# Side-chain replacements in an antibody Fv against a DUF3791 protein

The target was a bacterial DUF3791 domain-containing protein, possibly a single domain of it. The site was largely helical, with acidic and hydrophobic side chains on either side of a short loop.

Target sequence: MDEKSQIIYMQTRLTRLAAERWKMSLPQVATLFEEKGVYHYIAKMWDLFHVEGDLAVLDDVKQYLDAKGATCG

Starting Fv: VH: QVQLVQSGAEVKKPGASVKVSCKASGYTFTDRAIHWVRQAPGQGLEWMGRIAPKDGDTKYAPRLQDRVTMTRDTSTSTVYMELSSLRSEDTAVYYCARTTPVSMDYWGQGTTVTVSS VL: DVVMTQSPLSLPVTLGQPASISCKSSQSISESDEHSTLNWFQQRPGQSPRRLIYEISNRASGVPDRFSGSGSGTDFTLKISRVEAEDVGVYYCMQRRRSLFTFGQGTRLEIK

Backbone model:
């Protein structure tokens, strides 16, 4: 599986994981992630994120969102 | 609580190798990479490299890549840093540190390695 | 190949006075083609380093609000609005670029 596909797969997994853990609907998470640039952030951070576990990546995404003034979870 | 506990001090002769351990606890070991950073006496911090415990992936500082090897043992939640062909300038305190996206959040206590005749 | 240059290297400060530490990068860290940003660490005497500021201006958990970071491009600054005795130590800037990490040479803050 090429890197672009791996990034998309992680973006999808994180959307589902965030919905579950933050008790939000999938559309709510997708809107938040798009509005705050989370999907782009995951792609830019791929050198780190591809060697981390999904819960650690989600925690890193939450810290990114906190820095952008979003509250979730 | 997150902890990184390192092995004890080492005294080595030039040309030998040293292997320093860093045992992680308080989080899921395979979730985050571990960096190694050293500090020669009276000097600043030098990044040596990092290892990802998930799959053993490594990145090394170019100046050290021919002499440094990092490994991990997931069954003991431990990473190792080995430096070969030791010289007197390798005398330093060696730290392990847990990664964040752009930085390092938790540091081990440090391991003093002394290289002398 | 990035060089991080700090100034001053030694900073004697009177208790209660402000302190300012400069960090300059040999390459701009604001370019978006890589995962690059600027961090600050504090190392108190005899202790391991600790994270102080990440991503230019965000304080790490437990860091007092008298610490602030700013800057862009190649020029970055750490400020302490009112120095306290516990602030004695060495301060390092660090850049992450392409999974490589580079520290500045450090600034030793002392109480005079």
């Amino acid at each position: 599986m090429d890197e672009k596909s791996q990034i998309i797969y992680m973006q999808t997994r994180l959307t589902r994981l965030a919905a579950e853990r933050w008790k939000m609907s999938l559309p709510q998470v997708a809107t938040l992630f798009e509005e705050k640039g989370v999907y782009h952030y995951i792609a830019k951070m791929w050198d780190l994120f591809h060697v981390e576990g999904d819960l650690a990546v989600l925690d890193d995404v939450k810290q990114y969102l906190d820095a952008k003034g979003a509250t979730c979870g | 609580q997150v902890q990184l506990v390192q092995s004890g001090a080492e005294v080595k002769k030039p040309g030998a190798s040293v292997k320093v351990s860093c045992k992680a606890s308080g989080y899921t070991f395979t979730d985050r990479a571990i960096h190694w950073v050293r500090q020669a006496p009276g000097q600043g911090l030098e990044w040596m490299g990092r290892i990802a415990p998930k799959d053993g992936d490594t990145k090394y500082a170019p100046r050290l890549q021919d002499r440094v090897t990092m490994t991990r043992d997931t069954s003991t939640s431990t990473v190792y840093m080995e430096l070969s062909s030791l010289r007197s300038e390798d005398t330093a305190v060696y730290y392990c540190a847990r990664t964040t996206p752009v930085s390092m959040d938790y540091w081990g206590q440090g391991t003093t390695v002394t290289v002398s005749s | 190949d990035v060089v991080m240059t700090q100034s001053p290297l030694s900073l004697p400060v009177t208790l209660g006075q402000p302190a300012s530490i400069s960090c300059k990068s040999s390459q701009s860290i604001s370019e978006s083609d890589e995962h690059s940003t600027l961090n600050w660490f504090q190392q108190r005497p005899g202790q391991s380093p600790r994270r102080l500021i990440y991503e230019i201006s965000n304080r790490a958990s437990g860091v007092p609000d008298r610490f602030s970071g700013s800057g862009s491009g190649t020029d970055f600054t750490l400020k302490i609005s009112r120095v306290e005795a516990e602030d004695v130590g060495v301060y390092y800037c660090m850049q992450r670029r392409r999974s490589l990490f580079t520290f500045g040479q450090g600034t030793r803050l002392e109480i005079k």

Every structure and binding outcome here was computed, not measured. Numbering is sequential along each chain, and binder residues are marked VH or VL.

At the start, VH Asp31 and Arg32 in CDR-H1 lay against the target between Glu52 and Asp60. VH Ala52 and Lys54 in CDR-H2 covered target Val51, VH Pro101 in CDR-H3 rested on target Asp60, and VL His35 in CDR-L1 met target Lys44 and Met45. Each variant was built on the best design so far, the incumbent, and compared with it.

## VH R32H

The complex bearing VH R32H was predicted to be about as tight as the starting one. The arginine had formed salt bridges with target Glu52 and Asp60, whereas histidine kept only the packing against target Ala56. A new hydrogen bond from the VH Ala33 backbone to target Glu52 may have offset the loss. The incumbent stayed.

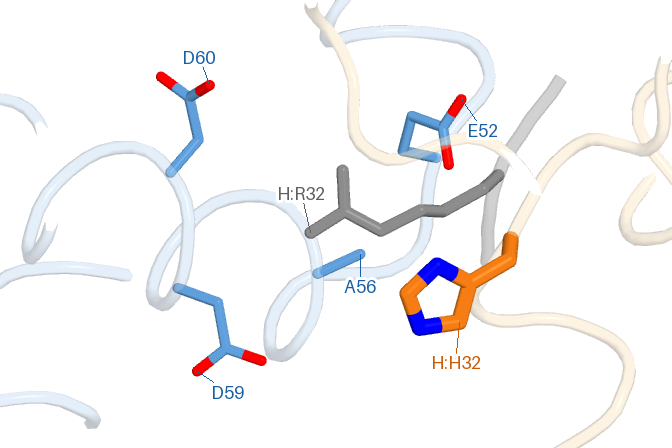
VH R32H, with the old side chain gray, the new one orange, and target Glu52, Ala56, Asp59 and Asp60 blue. Each close-up shows one of several predicted models, with close polar atoms joined by dashes; the description keeps to bonds found in a majority of the models.

## VH P101L

Once VH P101L was introduced, binding was expected to increase. Proline had simply rested on target Asp60. Leucine packed against both target Asp60 and Gln63 and hydrogen-bonded to the aspartate through its backbone, plausibly because it has the amide hydrogen that proline lacks. VL His35 and Glu55 also picked up target Tyr41, although VH Arg32 lost its salt bridge to target Glu52. The replacement was carried forward.

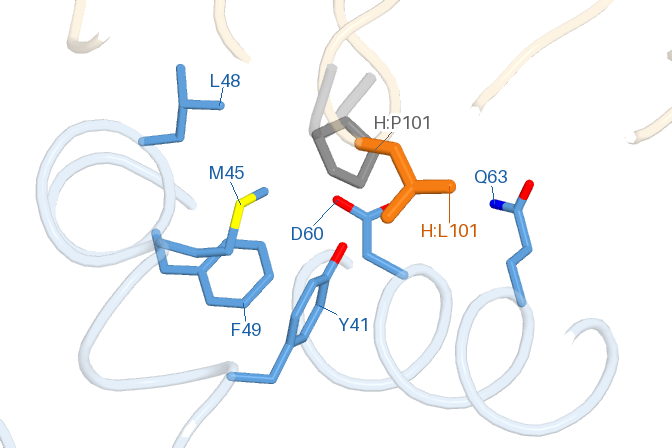
VH P101L among target Tyr41, Met45, Leu48, Phe49, Asp60 and Gln63.

## VH T100R

With VH T100R, the modelled Fv appeared to bind much more tightly. This CDR-H3 position exchanged hydrogen bonds to target Asp60 and Gln63 for a salt bridge to target Asp59. Around it, VH Arg32 bonded to the backbone of target Ala56, VH Lys54 packed against target Glu52, and VH Val102 reached target Phe49, while VL His35 lost its packing. A long cation suits this acidic helix, but the surrounding adjustments may have mattered as much as the charge. This became the incumbent.

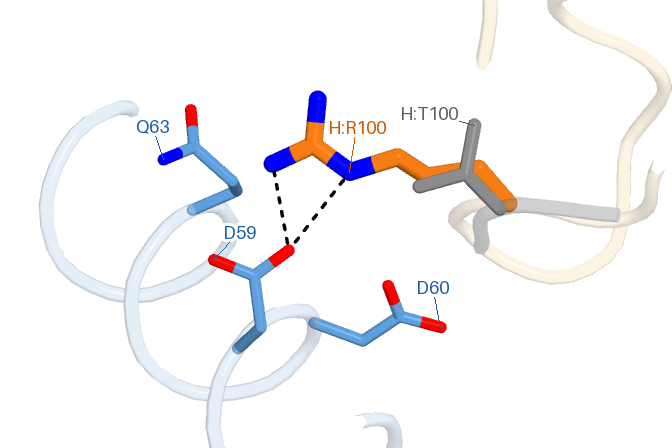
VH T100R beside target Asp59, Asp60 and Gln63.

## VL S36D and VL R96F

Together, VL S36D and R96F weakened predicted binding. VL Arg96 in CDR-L3 had hydrogen-bonded to the backbone of target Lys44, which a phenyl ring cannot do, and the phenylalanine only grazed target Asp47. VL Ser36 in CDR-L1 had brushed target Lys44, and the aspartate made no lasting contact. VL Ser99 did gain a hold on target Asp47. The lost bond or the added negative charge near an acidic site could have been responsible, and neither replacement was kept.

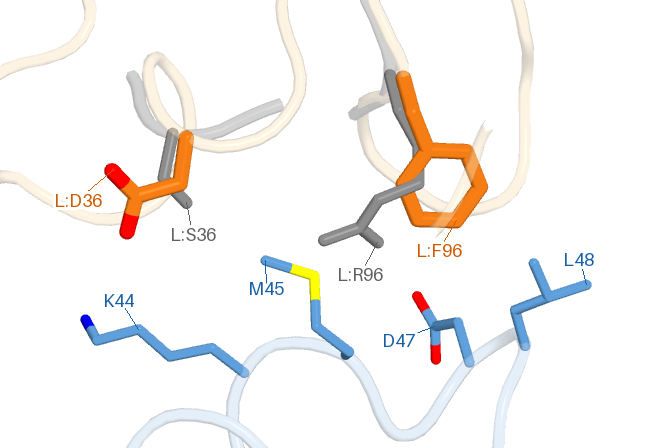
VL S36D and R96F with target Lys44, Met45, Asp47 and Leu48.

## VH A52I and VL S36Q

For VH A52I with VL S36Q, expected binding was far weaker than the incumbent's. Isoleucine still lay on target Val51, and the glutamine found no stable partner. However, VH Ala33 and Lys54 both lost their hydrogen bonds to target Glu52, and gains elsewhere, including a VH Arg32 salt bridge to that glutamate, did not compensate. I suspect the branched side chain crowded the target loop, though it was never tested alone. The pair was dropped.

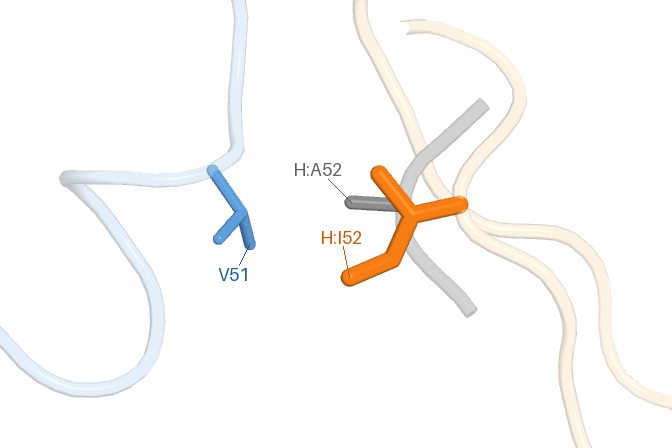
VH A52I against target Val51.

## VH K54L and VH R100T

The complex bearing VH K54L and R100T was computed to be much looser. Threonine recovered its bonds to target Asp60 and Gln63 but gave up the salt bridge to target Asp59. Leucine, lacking lysine's amino group, lost the bond to the backbone of target Glu52 and only skimmed the surface. VH Ala33 also let go of that glutamate. Undoing the earlier arginine gain probably explained much of the decline, leaving leucine's share uncertain. The incumbent stood.

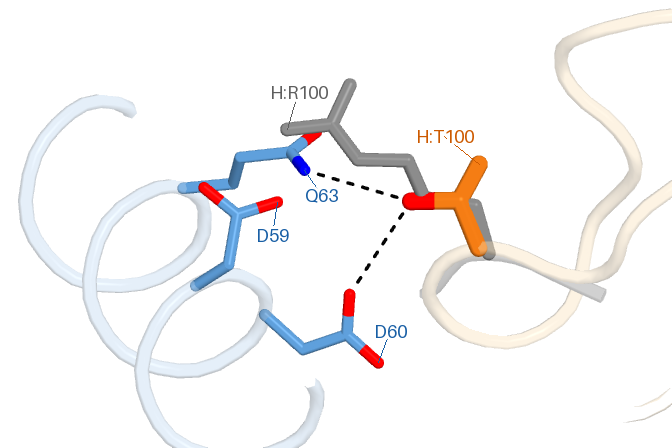
VH R100T beside target Asp59, Asp60 and Gln63.

## VH T99H

Once VH T99H was made, binding was expected to decrease. This CDR-H3 threonine had fitted against target Leu48 and Glu52, whereas histidine touched only the leucine. VH Lys54 and Val102 lost their packing on target Glu52 and Phe49, respectively, and the VL contacts shuffled. The larger ring may have disturbed how the VH loops were seated. Threonine was retained.

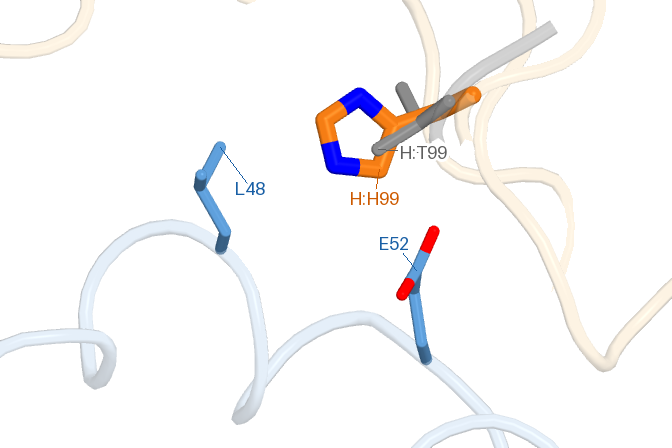
VH T99H with target Leu48 and Glu52.

## VL Y54R

With VL Y54R, the Fv appeared in the prediction to bind about as tightly as before. The framework tyrosine had only brushed target Gln63, and arginine made no persistent contact. VL Ser99 gained a backbone hydrogen bond to target Asp47 while VL Thr37 left target Met45. Positive charge without a partner seemed to offer little, and the incumbent remained.

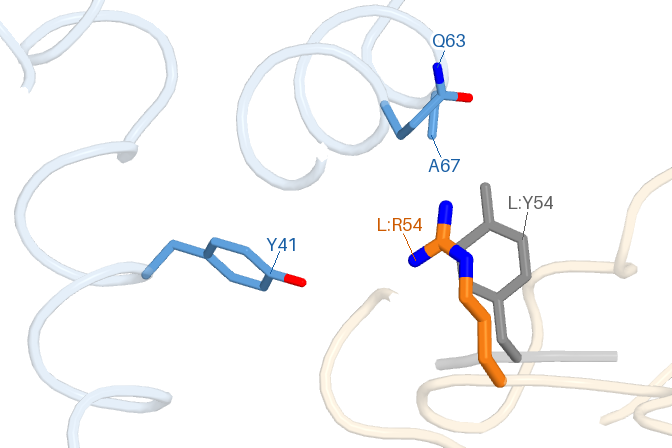
VL Y54R with target Tyr41, Gln63 and Ala67.

## VH R100P and VL R98L

VH R100P with VL R98L greatly weakened modelled binding. Proline lost the salt bridge to target Asp59 and scarcely reached target Asp60. In CDR-L3, leucine kept only a trace of the arginine's packing on target Asp47. VH Arg32 and Lys54 also lost their bonds to the target backbone, despite new contacts elsewhere. Proline may have constrained CDR-H3 unfavorably, but both replacements removed a cation beside an aspartate, so their effects could not be separated. Neither was kept.

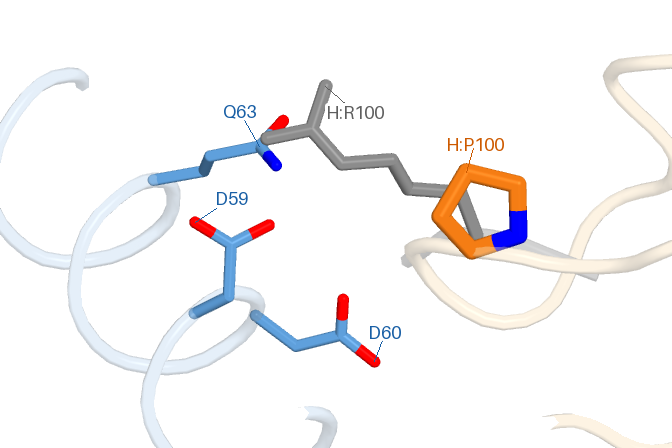
VH R100P beside target Asp59, Asp60 and Gln63.

## VH R100N and VL R96L

For VH R100N with VL R96L, expected binding was on par with the incumbent's. Asparagine traded the salt bridge for hydrogen bonds to target Asp60 and Gln63. Leucine lost the bond to the target Lys44 backbone, while VL Ser99 gained one to target Asp47. Neither arginine was therefore indispensable in this combination. Threonine at VH 100 had bonded to the same partners as asparagine yet fared much worse, a difference the contacts did not explain. The incumbent was unchanged.

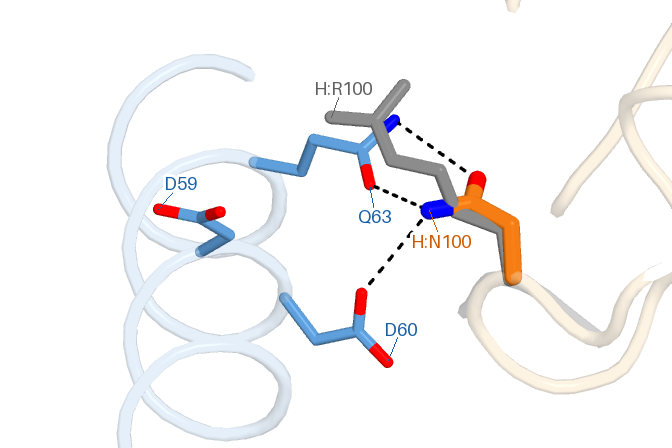
VH R100N beside target Asp59, Asp60 and Gln63.

## VL D33L

The predicted complex bearing VL D33L was likely no tighter or looser than the incumbent's. The CDR-L1 aspartate had only grazed target Lys44, leucine found no steady partner, and other contacts held. The position seemed peripheral, and the replacement was not adopted.

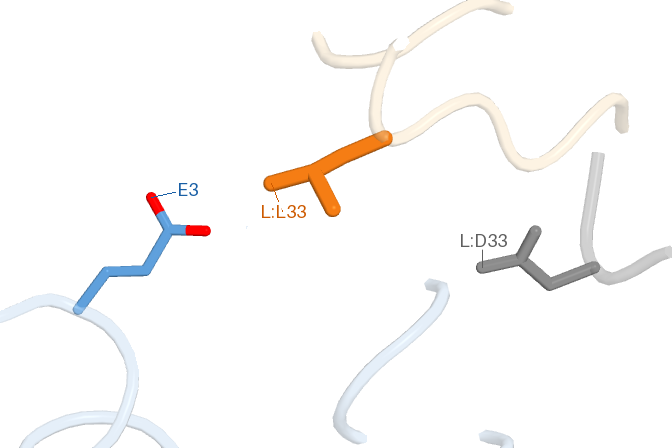
VL D33L with target Glu3, the previous binder superposed on the new pose.

## VL N58D

Once VL N58D was introduced, binding was expected to stay level. Both side chains at this CDR-L2 position made only glancing contact with target Ala67, so the added charge probably had little to act on. A new hydrogen bond from VL Ser99 to target Asp47 brought no evident benefit, and asparagine stayed.

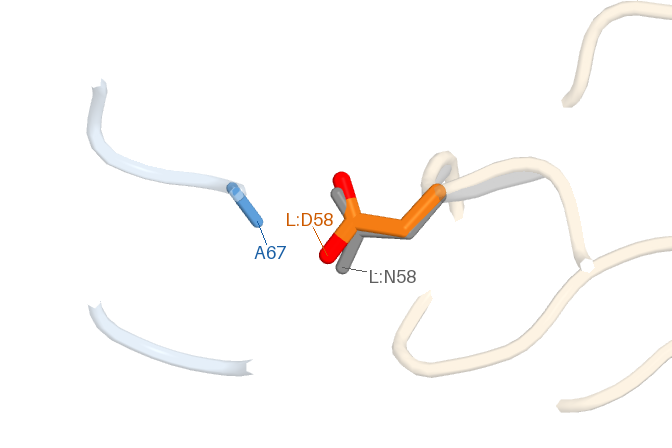
VL N58D near target Ala67.

## VH D57V

With VH D57V, the modelled Fv appeared to bind far less tightly. The CDR-H2 aspartate had packed against target Val51, and valine, though more hydrophobic, failed to keep that contact. VH Ala33 lost its bond to target Glu52, VH Lys54 its packing there, and VH Val102 its contact with target Phe49. The aspartate may have helped organize CDR-H2, which would explain why the losses spread. It was retained.

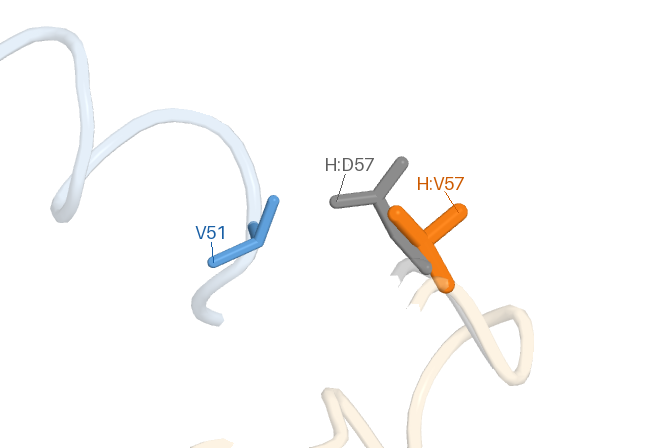
VH D57V near target Val51.

## VH R32Y

VH R32Y sharply weakened predicted binding. In this incumbent, the arginine bridged target Asp59 and Asp60 and bonded to the backbone of target Ala56. Tyrosine kept only the packing on that alanine, and VH Arg100 lost its own salt bridge as well. Histidine had been tolerated here, but before CDR-H3 changed. Either tyrosine's bulk was disruptive or the arginine had become more important in the altered interface. The incumbent stood.

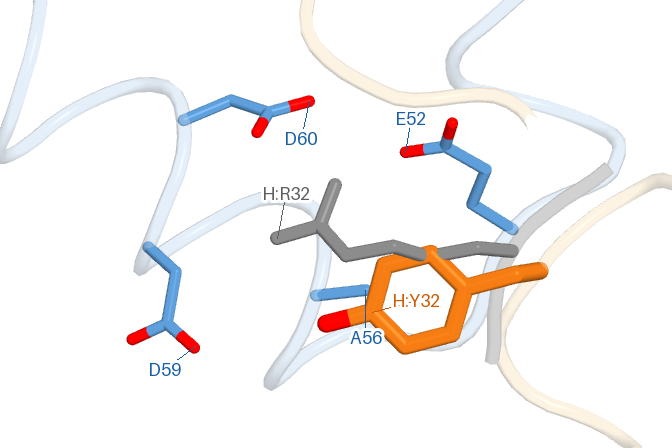
VH R32Y with target Glu52, Ala56, Asp59 and Asp60.

## VH V102G and VL H35G

For VH V102G with VL H35G, expected binding was stronger than the incumbent's. The valine had packed against target Met45, Leu48 and Phe49, and glycine surrendered most of that. The histidine had no stable contact by then, and its glycine successor lightly touched target Lys44 and Asp47.

The gains appeared in CDR-L3, where VL Arg96 packed against target Leu48 and the backbones of VL Arg98 and Ser99 bonded to target Asp47. Less bulk or greater backbone freedom may have let that loop settle closer, though neither glycine could be credited alone. Both were carried forward.

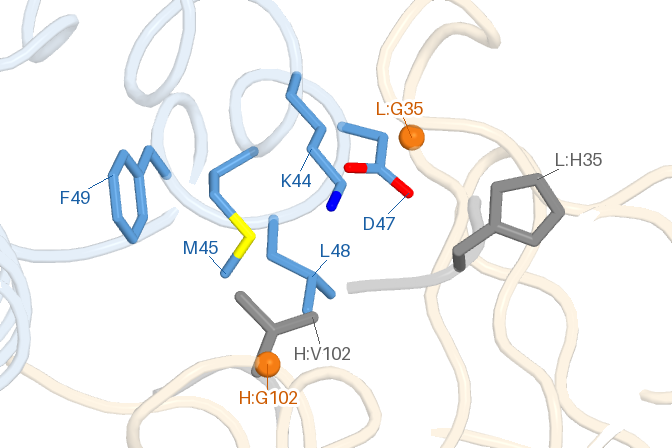
VH V102G and VL H35G with target Lys44, Met45, Asp47, Leu48 and Phe49.

## The resulting Fv and what the target favored

The best design carried VH T100R, P101L and V102G with VL H35G. It was predicted to bind far better than the start, with a confidently modelled interface.

Final Fv: VH: QVQLVQSGAEVKKPGASVKVSCKASGYTFTDRAIHWVRQAPGQGLEWMGRIAPKDGDTKYAPRLQDRVTMTRDTSTSTVYMELSSLRSEDTAVYYCARTRLGSMDYWGQGTTVTVSS VL: DVVMTQSPLSLPVTLGQPASISCKSSQSISESDEGSTLNWFQQRPGQSPRRLIYEISNRASGVPDRFSGSGSGTDFTLKISRVEAEDVGVYYCMQRRRSLFTFGQGTRLEIK

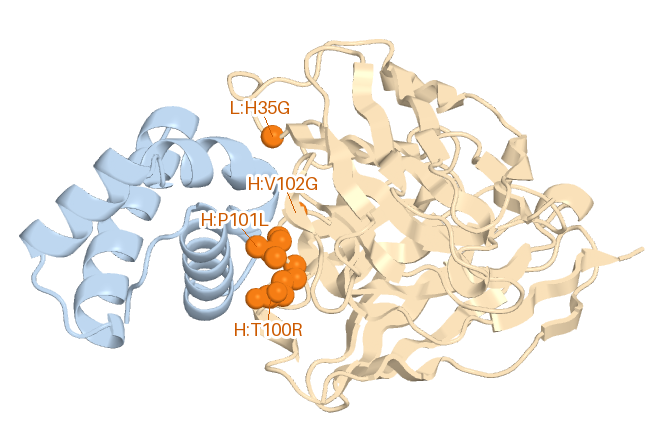
The final complex, with the target pale blue, the binder pale orange and side chains differing from the start as orange spheres.

Along the helix bearing target Asp59 and Asp60, the predictions favored arginines at VH 32 and 100, beside a leucine at VH 101 offering both packing and a backbone hydrogen bond. Asparagine at VH 100 was a comparable alternative when paired with VL Leu96.

Around target Val51, Glu52 and Gly53, they favored backbone bonds from VH Asp31 and Ala33, aspartate at VH 57 and, on evidence from paired replacements only, a small VH Ala52 and a hydrogen-bonding VH Lys54. Target Asp47 and Leu48 were best served by close approach of CDR-L3, through VL Arg96, Arg98, Ser99 and Phe101, with glycines at VH 102 and VL 35.

The predictions argued against tyrosine at VH 32, valine at VH 57, histidine at VH 99, and threonine or probably proline at VH 100. Changing charge at the rim did little, whereas the variants with much weaker predicted binding all lost some of their VH contact with target Glu52.